Researcher: The target is a ferrous iron transporter FeoA-like domain-containing protein from Eubacteriales: MNPSSLNSLRVGQSARVSHIEAEPAMRRRLLDIGLIPGTRVTCTAVSPAGDPAAYLIRGAVIALRGRDAGGVYLGDALWD

The starting design is an antibody Fv: VH: QVQLVQSGAEVKKPGASVKVSCKASGYTFTDRNINWMRQAPGQGLEWMGWIDPDVAYKTYADKFQGRVTFTLDTSISTAYMELSRLRSDDTAVYYCARFGSSYSSGNALDIWGQGTLVTVSS VL: DVVMTQSPLSLPVTLGQPASISCRSSQSFAGNPRGTSLHWYLQKPGQSPQLLIYEISNRFSGVPDRFSGSGSGTDFTLKISRVEAEDVGVYYCMQNLQQPMTFGQGTKLEIK

Structure prediction before any mutation:
């Protein structure tokens, strides 16, 4: 498990996608909604139960369950 | 150096609107989301919402929904907060503050503006 | 909304002595992937708040090592090992685990 994945991105924070580790069908779905390397994502809200959470991805707000978001890894700032 | 510089104090009558500016310098304006808080005299801090300056996505605290508007002028690295239909209990110091990055201070508010006193009196 | 409750609200301390401020949350942070979203600020007289401790225990840049944070679940603590005159002000804990982000009521620290 990487130290930073999308399911732990804090409310109000933005980060960039590094890569995806998921079953092939789920990986395709995550890529199709725009979670490709370099894409900026922002965690906009978390449900009261802590799951699911909402993410801003290329202008659209998408809800993801933690188990699906956990397969999306976040990289260091590319400009550093 | 990184700083957020706010516009000066305002005196308003009930029913009016106020627009407070928050000018960023020393970092790339679109890299960090900007929060707005207020603090009534002698009281604690109250969050009003935040804006993502990269895509202009906005979140307002429920209490202020319908009365507050966040806007941007990215050409001058400036965020604005406008509060309408002012009441006397809107008298407060208003602050802007940025979130830390995902790789440093988390979703803490790492840099704050100096504050803008807004006084609402008849 | 998550309510953050600080104690004490007033903290007179003798110069050079330790100080401890408690912050209790109405909801547990345990088991949450975002469960370190608890931060501490100091508002010195006449100034805006400044970040002291982020994510429970990490000192922000420039913050002296006499400041430390700890805690888990619903209970969090800010400690100052030896209070100095410059530490006077109001201390706030803040949760940003979920919206709306909320602050404790503040703890006013003063030298007696």
């Amino acid at each position: 498990m990487n130290p930073s994945s999308l399911n732990s991105l804090r409310v109000g924070q933005s980060a960039r996608v590094s890569h995806i580790e998921a079953e092939p069908a789920m990986r395709r779905r995550l890529l199709d909604i725009g979670l490709i390397p370099g894409t900026r994502v922002t965690c906009t809200a978390v449900s009261p139960a802590g799951d699911p959470a909402a993410y801003l991805i290329r202008g659209a707000v998408i809800a993801l369950r933690g188990r699906d978001a956990g397969g999306v890894y976040l990289g260091d700032a590319l400009w550093d | 150096q990184v700083q957020l510089v706010q516009s000066g104090a305002e005196v308003k009558k009930p029913g009016a609107s106020v627009k407070v500016s928050c000018k960023a310098s020393g970092y790339t304006f679109t890299d960090r989301n900007i929060n707005w808080m207020r603090q009534a005299p002698g009281q604690g801090l109250e969050w009003m919402g935040w804006i993502d300056p990269d895509v202009a996505y906005k979140t307002y605290a429920d209490k202020f929904q319908g009365r507050v508007t966040f806007t941007l002028d990215t050409s001058i690295s400036t965020a604005y907060m406008e509060l309408s239909r002012l009441r006397s209990d809107d008298t407060a110091v208003y602050y802007c503050a940025r979130f830390g990055s995902s790789y440093s201070s988390g979703n803490a508010l790492d840099i704050w503006g100096q504050g803008t006193l807004v006084t609402v009196s008849s | 909304d998550v309510v953050m409750t600080q104690s004490p609200l007033s903290l007179p301390v003798t110069l050079g002595q330790p100080a401890s401020i408690s912050c209790r949350s109405s909801q547990s942070f345990a088991g949450n992937p975002r469960g370190t979203s608890l931060h501490w600020y100091l508002q010195k007289p006449g100034q805006s708040p400044q970040l002291l401790i982020y994510e429970i225990s990490n000192r922000f840049s420039g913050v002296p090592d006499r400041f430390s944070g700890s805690g888990s679940g619903t209970d969090f603590t800010l400690k100052i090992s030896r209070v100095e005159a410059e530490d006077v002000g109001v201390y706030y804990c803040m949760q940003n685990l979920q919206q709306p982000m909320t602050f404790g009521q503040g703890t006013k620290l003063e030298i007696k």

How does it sit?

Modeller: Every structure and binding outcome here is predicted rather than measured. Numbering is sequential along each chain; binder residues carry VH or VL, and the rest are the target's. VH D52 and VH D54 form salt bridges with R40, and VH Y57 lies against T44, L56 and V61. CDR-H3 meets the stretch from R10 to Q13, while VL R34 reaches N7, L9 and Y55.

Researcher: What happens with VH N33→Q in CDR-H1, VH W50→F in CDR-H2 and VL R34→W in CDR-L1?

Modeller: They are predicted to diminish binding greatly, so the starting design remains the template, the best so far. VH N33 hydrogen-bonds to the G12 backbone, VH W50 covers G12, T42 and T44, and VL R34 hydrogen-bonds to Y55 and the N7 and L9 backbones. The variant cannot be placed reliably, leaving its contacts unknown.

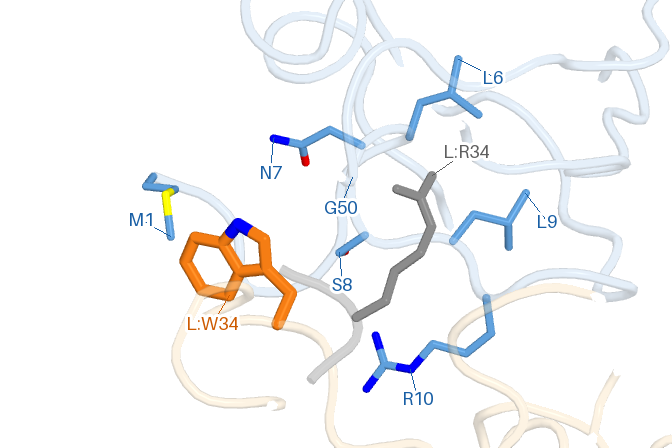
VL R34→W overlaid on the template's pose, with the old side chain gray, the new one orange and target residues, including N7, S8 and L9, blue. Here and below, any dashes link polar atoms that lie close in one sampled model; some don't hold up in repeat predictions, and the text doesn't count them.

Researcher: And VH D52→N in CDR-H2, VH S101→N in CDR-H3 and VL N32→G in CDR-L1?

Modeller: This variant is predicted to boost binding and becomes the template. VH N52 keeps the hydrogen bond to T42 and meets L56; its salt bridge to R40 goes, but VH D31 gains one. Where VH S101 grazes Q13, the longer asparagine bonds to the L78 backbone and rests against W79. VL position 32 has no lasting contact either way. The added reach may help, though no edit is isolated.

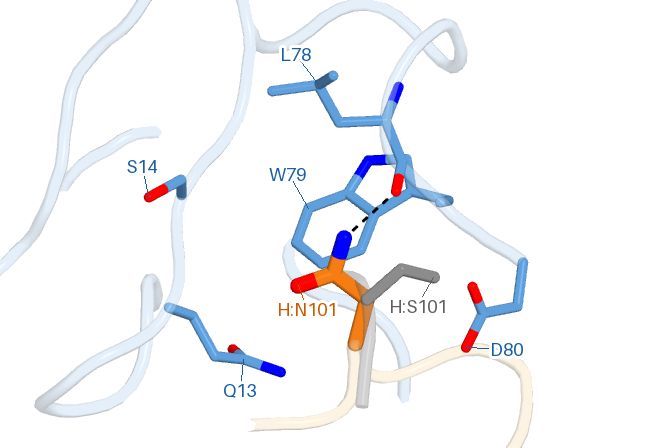
VH S101→N near target Q13, L78 and W79.

Researcher: What about VH G100→S, VH N101→S and VH Y103→L, all in CDR-H3?

Modeller: Predicted binding diminishes sharply. VH S100 loses a faint contact with Q13, and VH S101 keeps W79 but drops the L78 bond. VH L103 touches N2, P3, Q13 and A77, without the tyrosine's backbone bond to N2. Wider contact may not repay the lost hydrogen bonds.

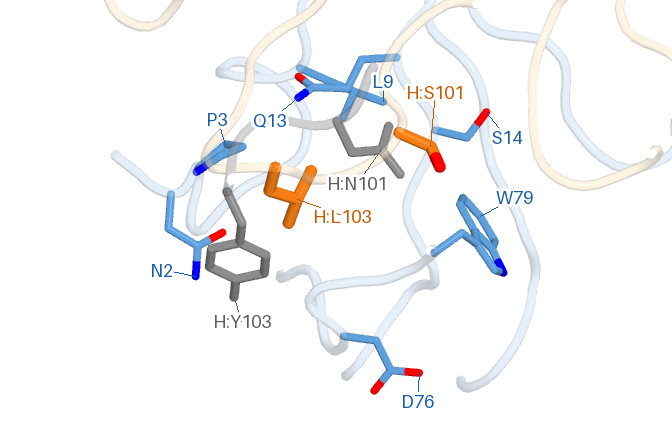
VH Y103→L and VH N101→S near target N2, P3 and W79, with the template overlaid on the new pose.

Researcher: How about VH Y103→D with VL Q99→L in CDR-L3?

Modeller: The pair is predicted to boost binding, and both edits enter the template. VH D103 hydrogen-bonds to the N2 backbone, plausibly because a carboxylate readily accepts bonds from backbone amides. VL L99 only skims V11, which the glutamine rests against. Elsewhere, VL P33 gains a backbone bond to R10, and VH N33 loses its bond to G12.

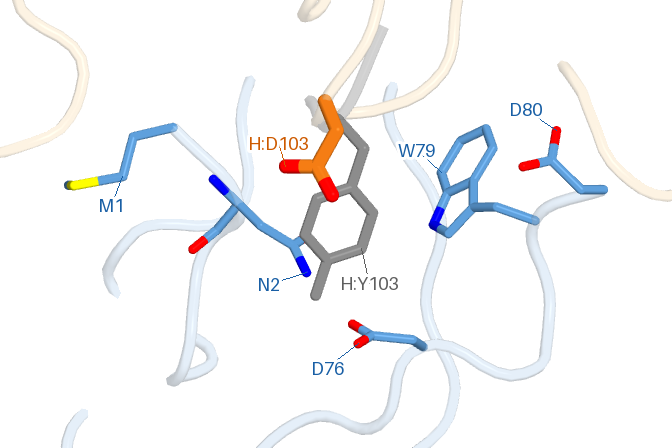
VH Y103→D near target M1 and N2.

Researcher: What do VH G100→Y and VH G106→K in CDR-H3 do alongside VL Q98→Y in CDR-L3?

Modeller: They diminish modelled binding by a wide margin. VH Y100 still grazes Q13, and VH K106 keeps the backbone bond to it. VL Y98 lies against S47 and P48, replacing the glutamine's hydrogen bond to the S47 backbone. That loss may matter, as may the flexibility lost with the glycines.

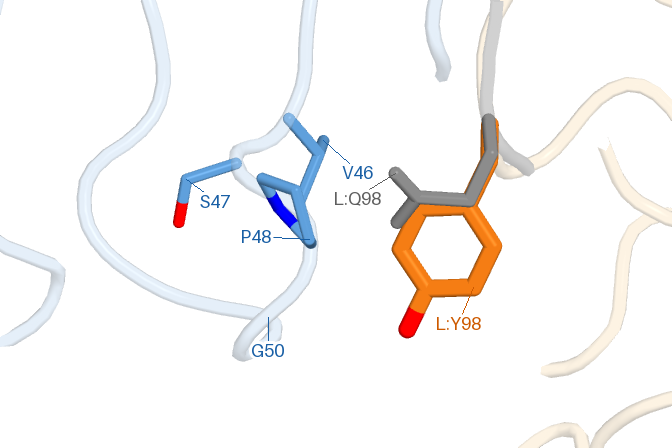
VL Q98→Y near target S47 and P48.

Researcher: And VH Y57→L in CDR-H2, with VH N101→S and VH S102→P in CDR-H3?

Modeller: Binding is expected to diminish greatly. VH L57 keeps L56 but misses V61, which the larger ring reaches. VH S101 lets go of W79, by now the asparagine's main contact, while VH P102 presses on P3 and Q13 where serine makes only light contacts. VH N52 also loses its T42 bond.

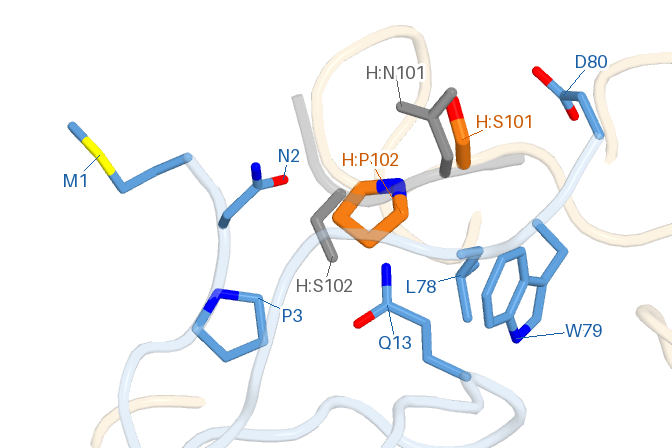
VH S102→P and VH N101→S near target P3, Q13 and W79.

Researcher: What of VH N52→Q with VH N101→V?

Modeller: These edits are predicted to diminish binding. VH V101 retains W79, and VH Q52 still bonds to T42 but leaves L56. Nearby VH V55 loses L56 and G59, suggesting that the longer amide shifts CDR-H2.

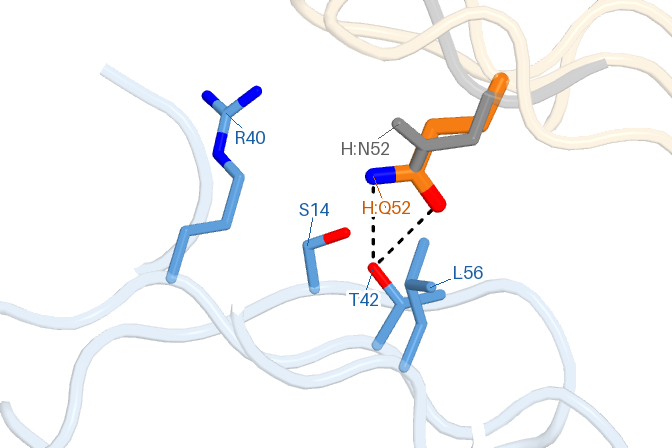
VH N52→Q near target R40, T42 and L56.

Researcher: How do VH N33→D and VH D103→Q fare?

Modeller: Computed binding diminishes steeply. VH D33 exchanges slight contacts with G12 and T42 for a salt bridge to R40, while VH Q103 loses the hydrogen bond to N2 and hardly reaches it. An extra salt bridge does not ensure a better design.

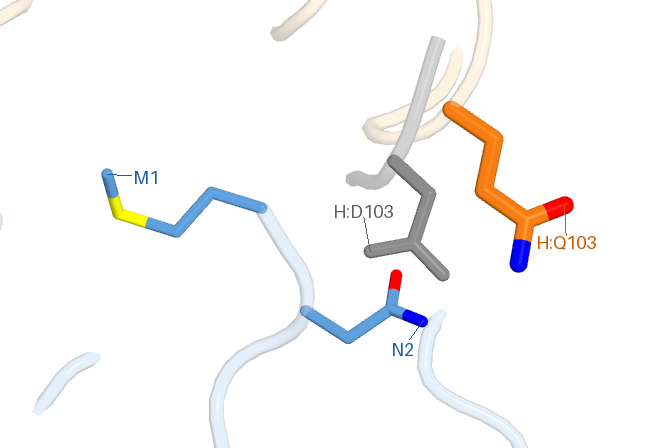
VH D103→Q near target M1 and N2.

Researcher: And VL P33→H in CDR-L1 with VL N96→V in CDR-L3?

Modeller: Predicted binding is about unchanged, and the template stays. VL H33 adds a hydrogen bond to S8, and VL V96 sits against V11, which asparagine only brushes. The contacts don't explain why these additions bring no gain.

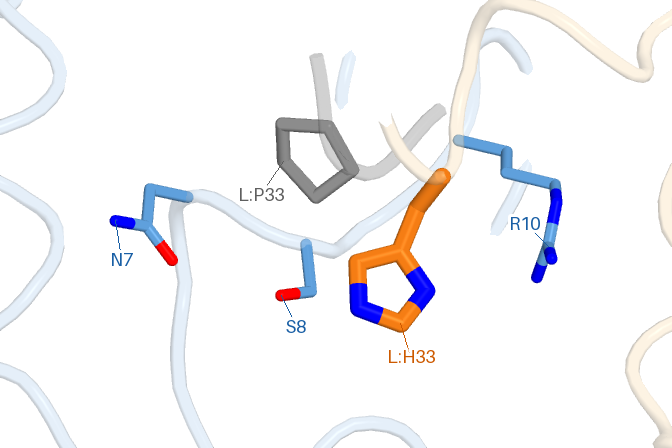
VL P33→H near target N7, S8 and R10.

Researcher: What about VH R32→H in CDR-H1, with VH S102→P and VH D103→L?

Modeller: Together they are predicted to diminish binding. VH H32 loses a marginal contact with D80, and VH P102 settles more firmly against Q13 and W79. VH L103 touches M1, but its nonpolar side chain cannot reproduce the aspartate's bond to N2, a possible cost.

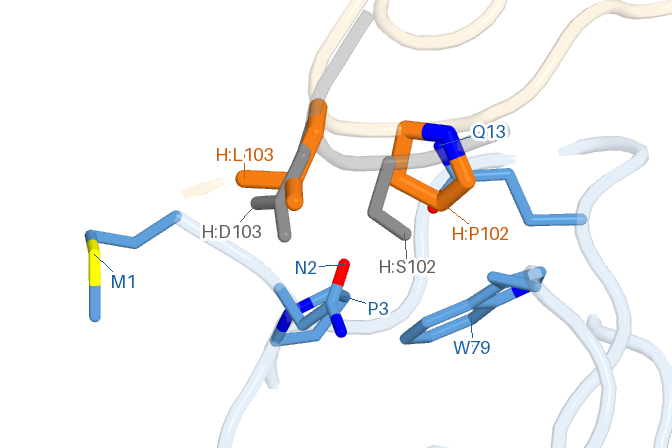
VH S102→P and VH D103→L near target M1, N2, Q13 and W79.

Researcher: Suppose VH D103→I comes with VL N96→F and VL L97→Y, the latter two in CDR-L3?

Modeller: The prediction is for greatly diminished binding, with no dependable placement. Isoleucine cannot make the side-chain bond of VH D103 to N2. VL N96 and VL L97 both skim V11, so aromatic rings might crowd that spot.

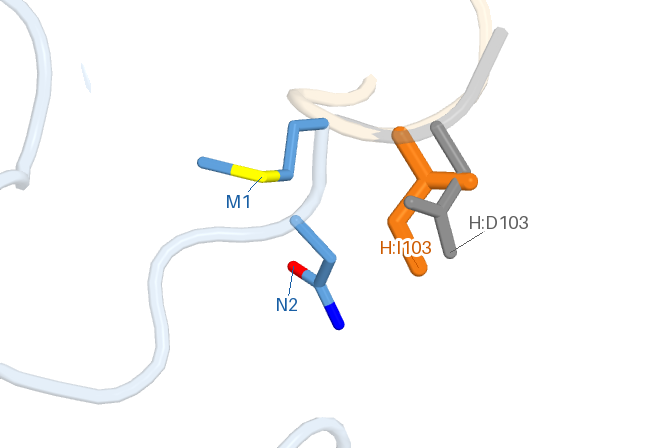
VH D103→I overlaid on the template's pose near target M1 and N2.

Researcher: What happens with VH D103→Y and VH N107→M in CDR-H3?

Modeller: Modelled binding diminishes sharply. VH Y103 stays against N2, and VH M107 against R10 and Q13, but the old hydrogen bonds to the N2 and V11 backbones vanish. VH T30 and VH D31 also lose their links to R40, and VH N52 its bond to T42. New bonds from VH S102 to M1 and N2 apparently cannot compensate.

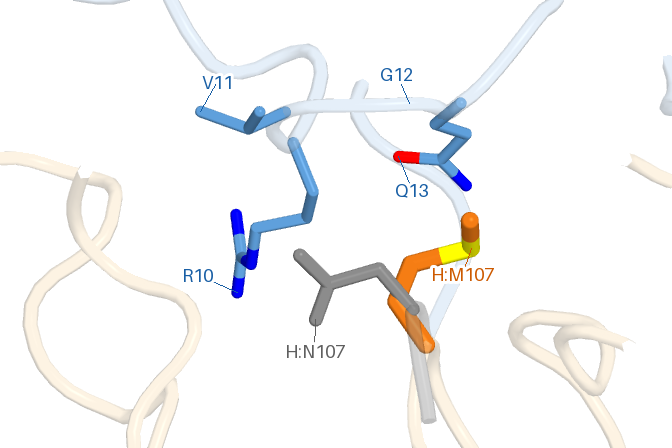
VH N107→M near target R10, V11, G12 and Q13.

Researcher: And VH S102→G, VL N96→V and VL L97→P?

Modeller: These are predicted to boost binding, and all three join the template. VL V96 firms up the nonpolar contact with V11, while VH G102 and VL P97 touch the target only lightly, like their predecessors. VH N101 gains a backbone-to-backbone bond with D80, perhaps allowed by the flexible glycine next door, and VL P33 and VL R34 trade some contact with R10 for N7. VL N96→V also appears in the variant with unchanged predicted binding, so it cannot simply take the credit.

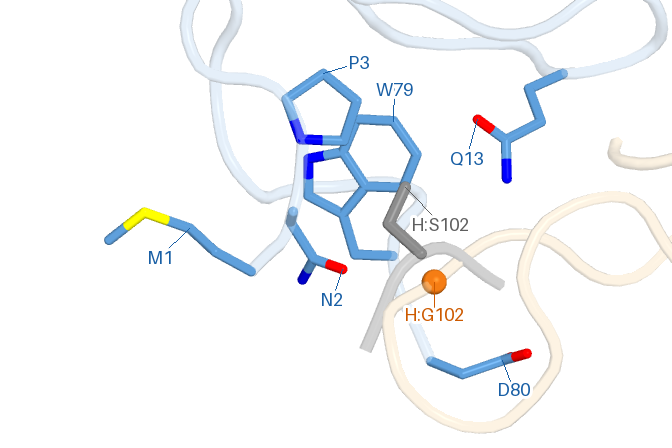
VH S102→G near target N2, Q13, W79 and D80.

Researcher: How about VH N33→G, VH F99→V in CDR-H3, and VL R34→E?

Modeller: This variant is predicted to diminish binding severely, and its position on the target is uncertain. In the template, VH N33 grazes G12 and T42, and VH F99 covers G12. Glutamate cannot donate hydrogen bonds as the VL R34 side chain does, so it probably suits the N7 and L9 backbone carbonyls poorly.

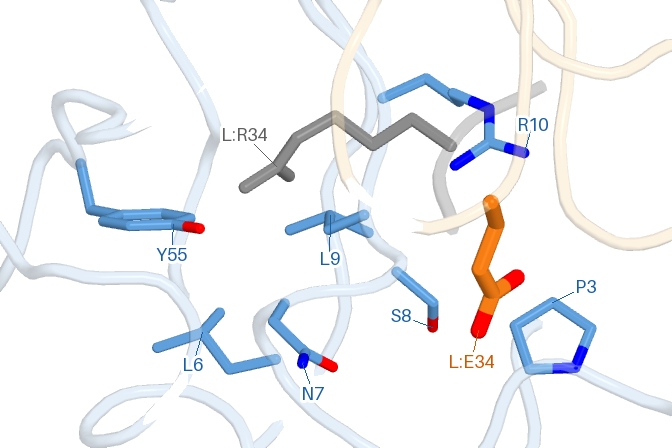
VL R34→E near target N7, L9, R10 and Y55.

Researcher: What do VH G106→N and VH N107→W do?

Modeller: They greatly diminish predicted binding, and no trustworthy pose emerges. VH G106 bonds through its backbone to Q13, while VH N107 lies against R10 and Q13 and bonds to the V11 backbone. Larger side chains may not fit such a close approach.

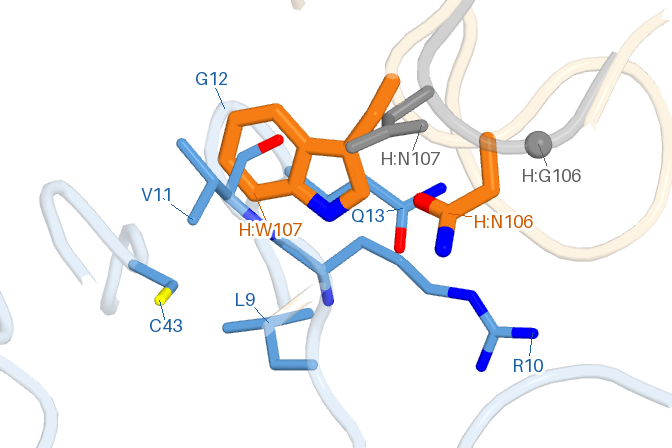
VH N107→W and VH G106→N overlaid on the template's pose near target R10, V11 and Q13.

Researcher: And VH D31→Y in CDR-H1, with VH Y57→V and VL R34→Y?

Modeller: Binding is predicted to diminish a great deal. VH Y31 lies against R40 and L78 but gives up the salt bridge, and VH V57 keeps L56 while losing V61. VL Y34 touches S8 and R10 with none of the arginine's hydrogen bonds. Any of these losses could contribute.

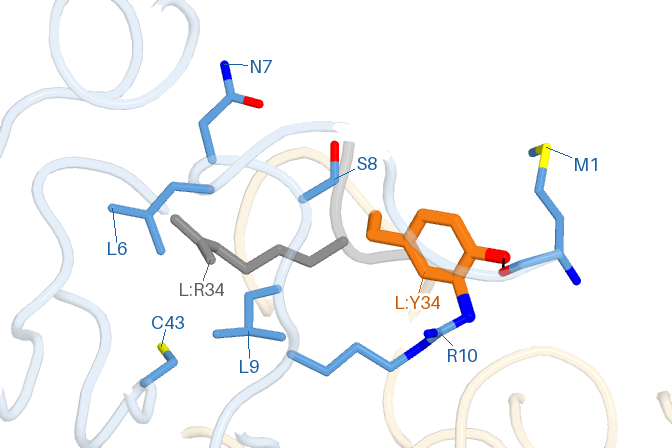
VL R34→Y near target N7, S8, L9 and R10.

Researcher: Which design is best overall?

Modeller: The one carrying VH D52→N, VH S101→N, VH S102→G, VH Y103→D, VL N32→G, VL N96→V, VL L97→P and VL Q99→L. Together these are predicted to boost binding greatly over the start, with a confidently modelled interface. Its sequence is: VH: QVQLVQSGAEVKKPGASVKVSCKASGYTFTDRNINWMRQAPGQGLEWMGWINPDVAYKTYADKFQGRVTFTLDTSISTAYMELSRLRSDDTAVYYCARFGNGDSSGNALDIWGQGTLVTVSS VL: DVVMTQSPLSLPVTLGQPASISCRSSQSFAGGPRGTSLHWYLQKPGQSPQLLIYEISNRFSGVPDRFSGSGSGTDFTLKISRVEAEDVGVYYCMQVPQLPMTFGQGTKLEIK

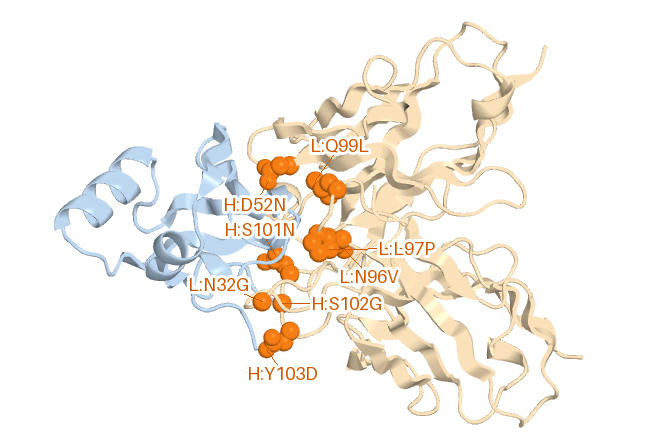
The whole final complex, with the target pale blue, the binder pale orange and side chains that differ from the start as orange spheres.

Researcher: What does this target want from a binder?

Modeller: The predictions favor polar side chains that hydrogen-bond to its exposed backbone: VL R34 to N7 and L9, VH N107 to V11, VH D103 to M1 and N2, VH N101 to S14 and L78, and VL Q98 to V46 and S47. They also favor acids facing its arginines, with VH D31 and VH D54 at R40 and VL E55 at R10, and the short amide of VH N52 at T42. Nonpolar cover comes from VH Y57 over L56 and V61, VH W50 and VH F99 at G12, and VL V96 at V11.

Since the edits come in groups, each preference is an inference. Still, the predictions argue against replacing VL R34, trading backbone-binding side chains for hydrophobic ones, shrinking VH Y57, or adding bulk at VH G100, VH G106 or VH N107.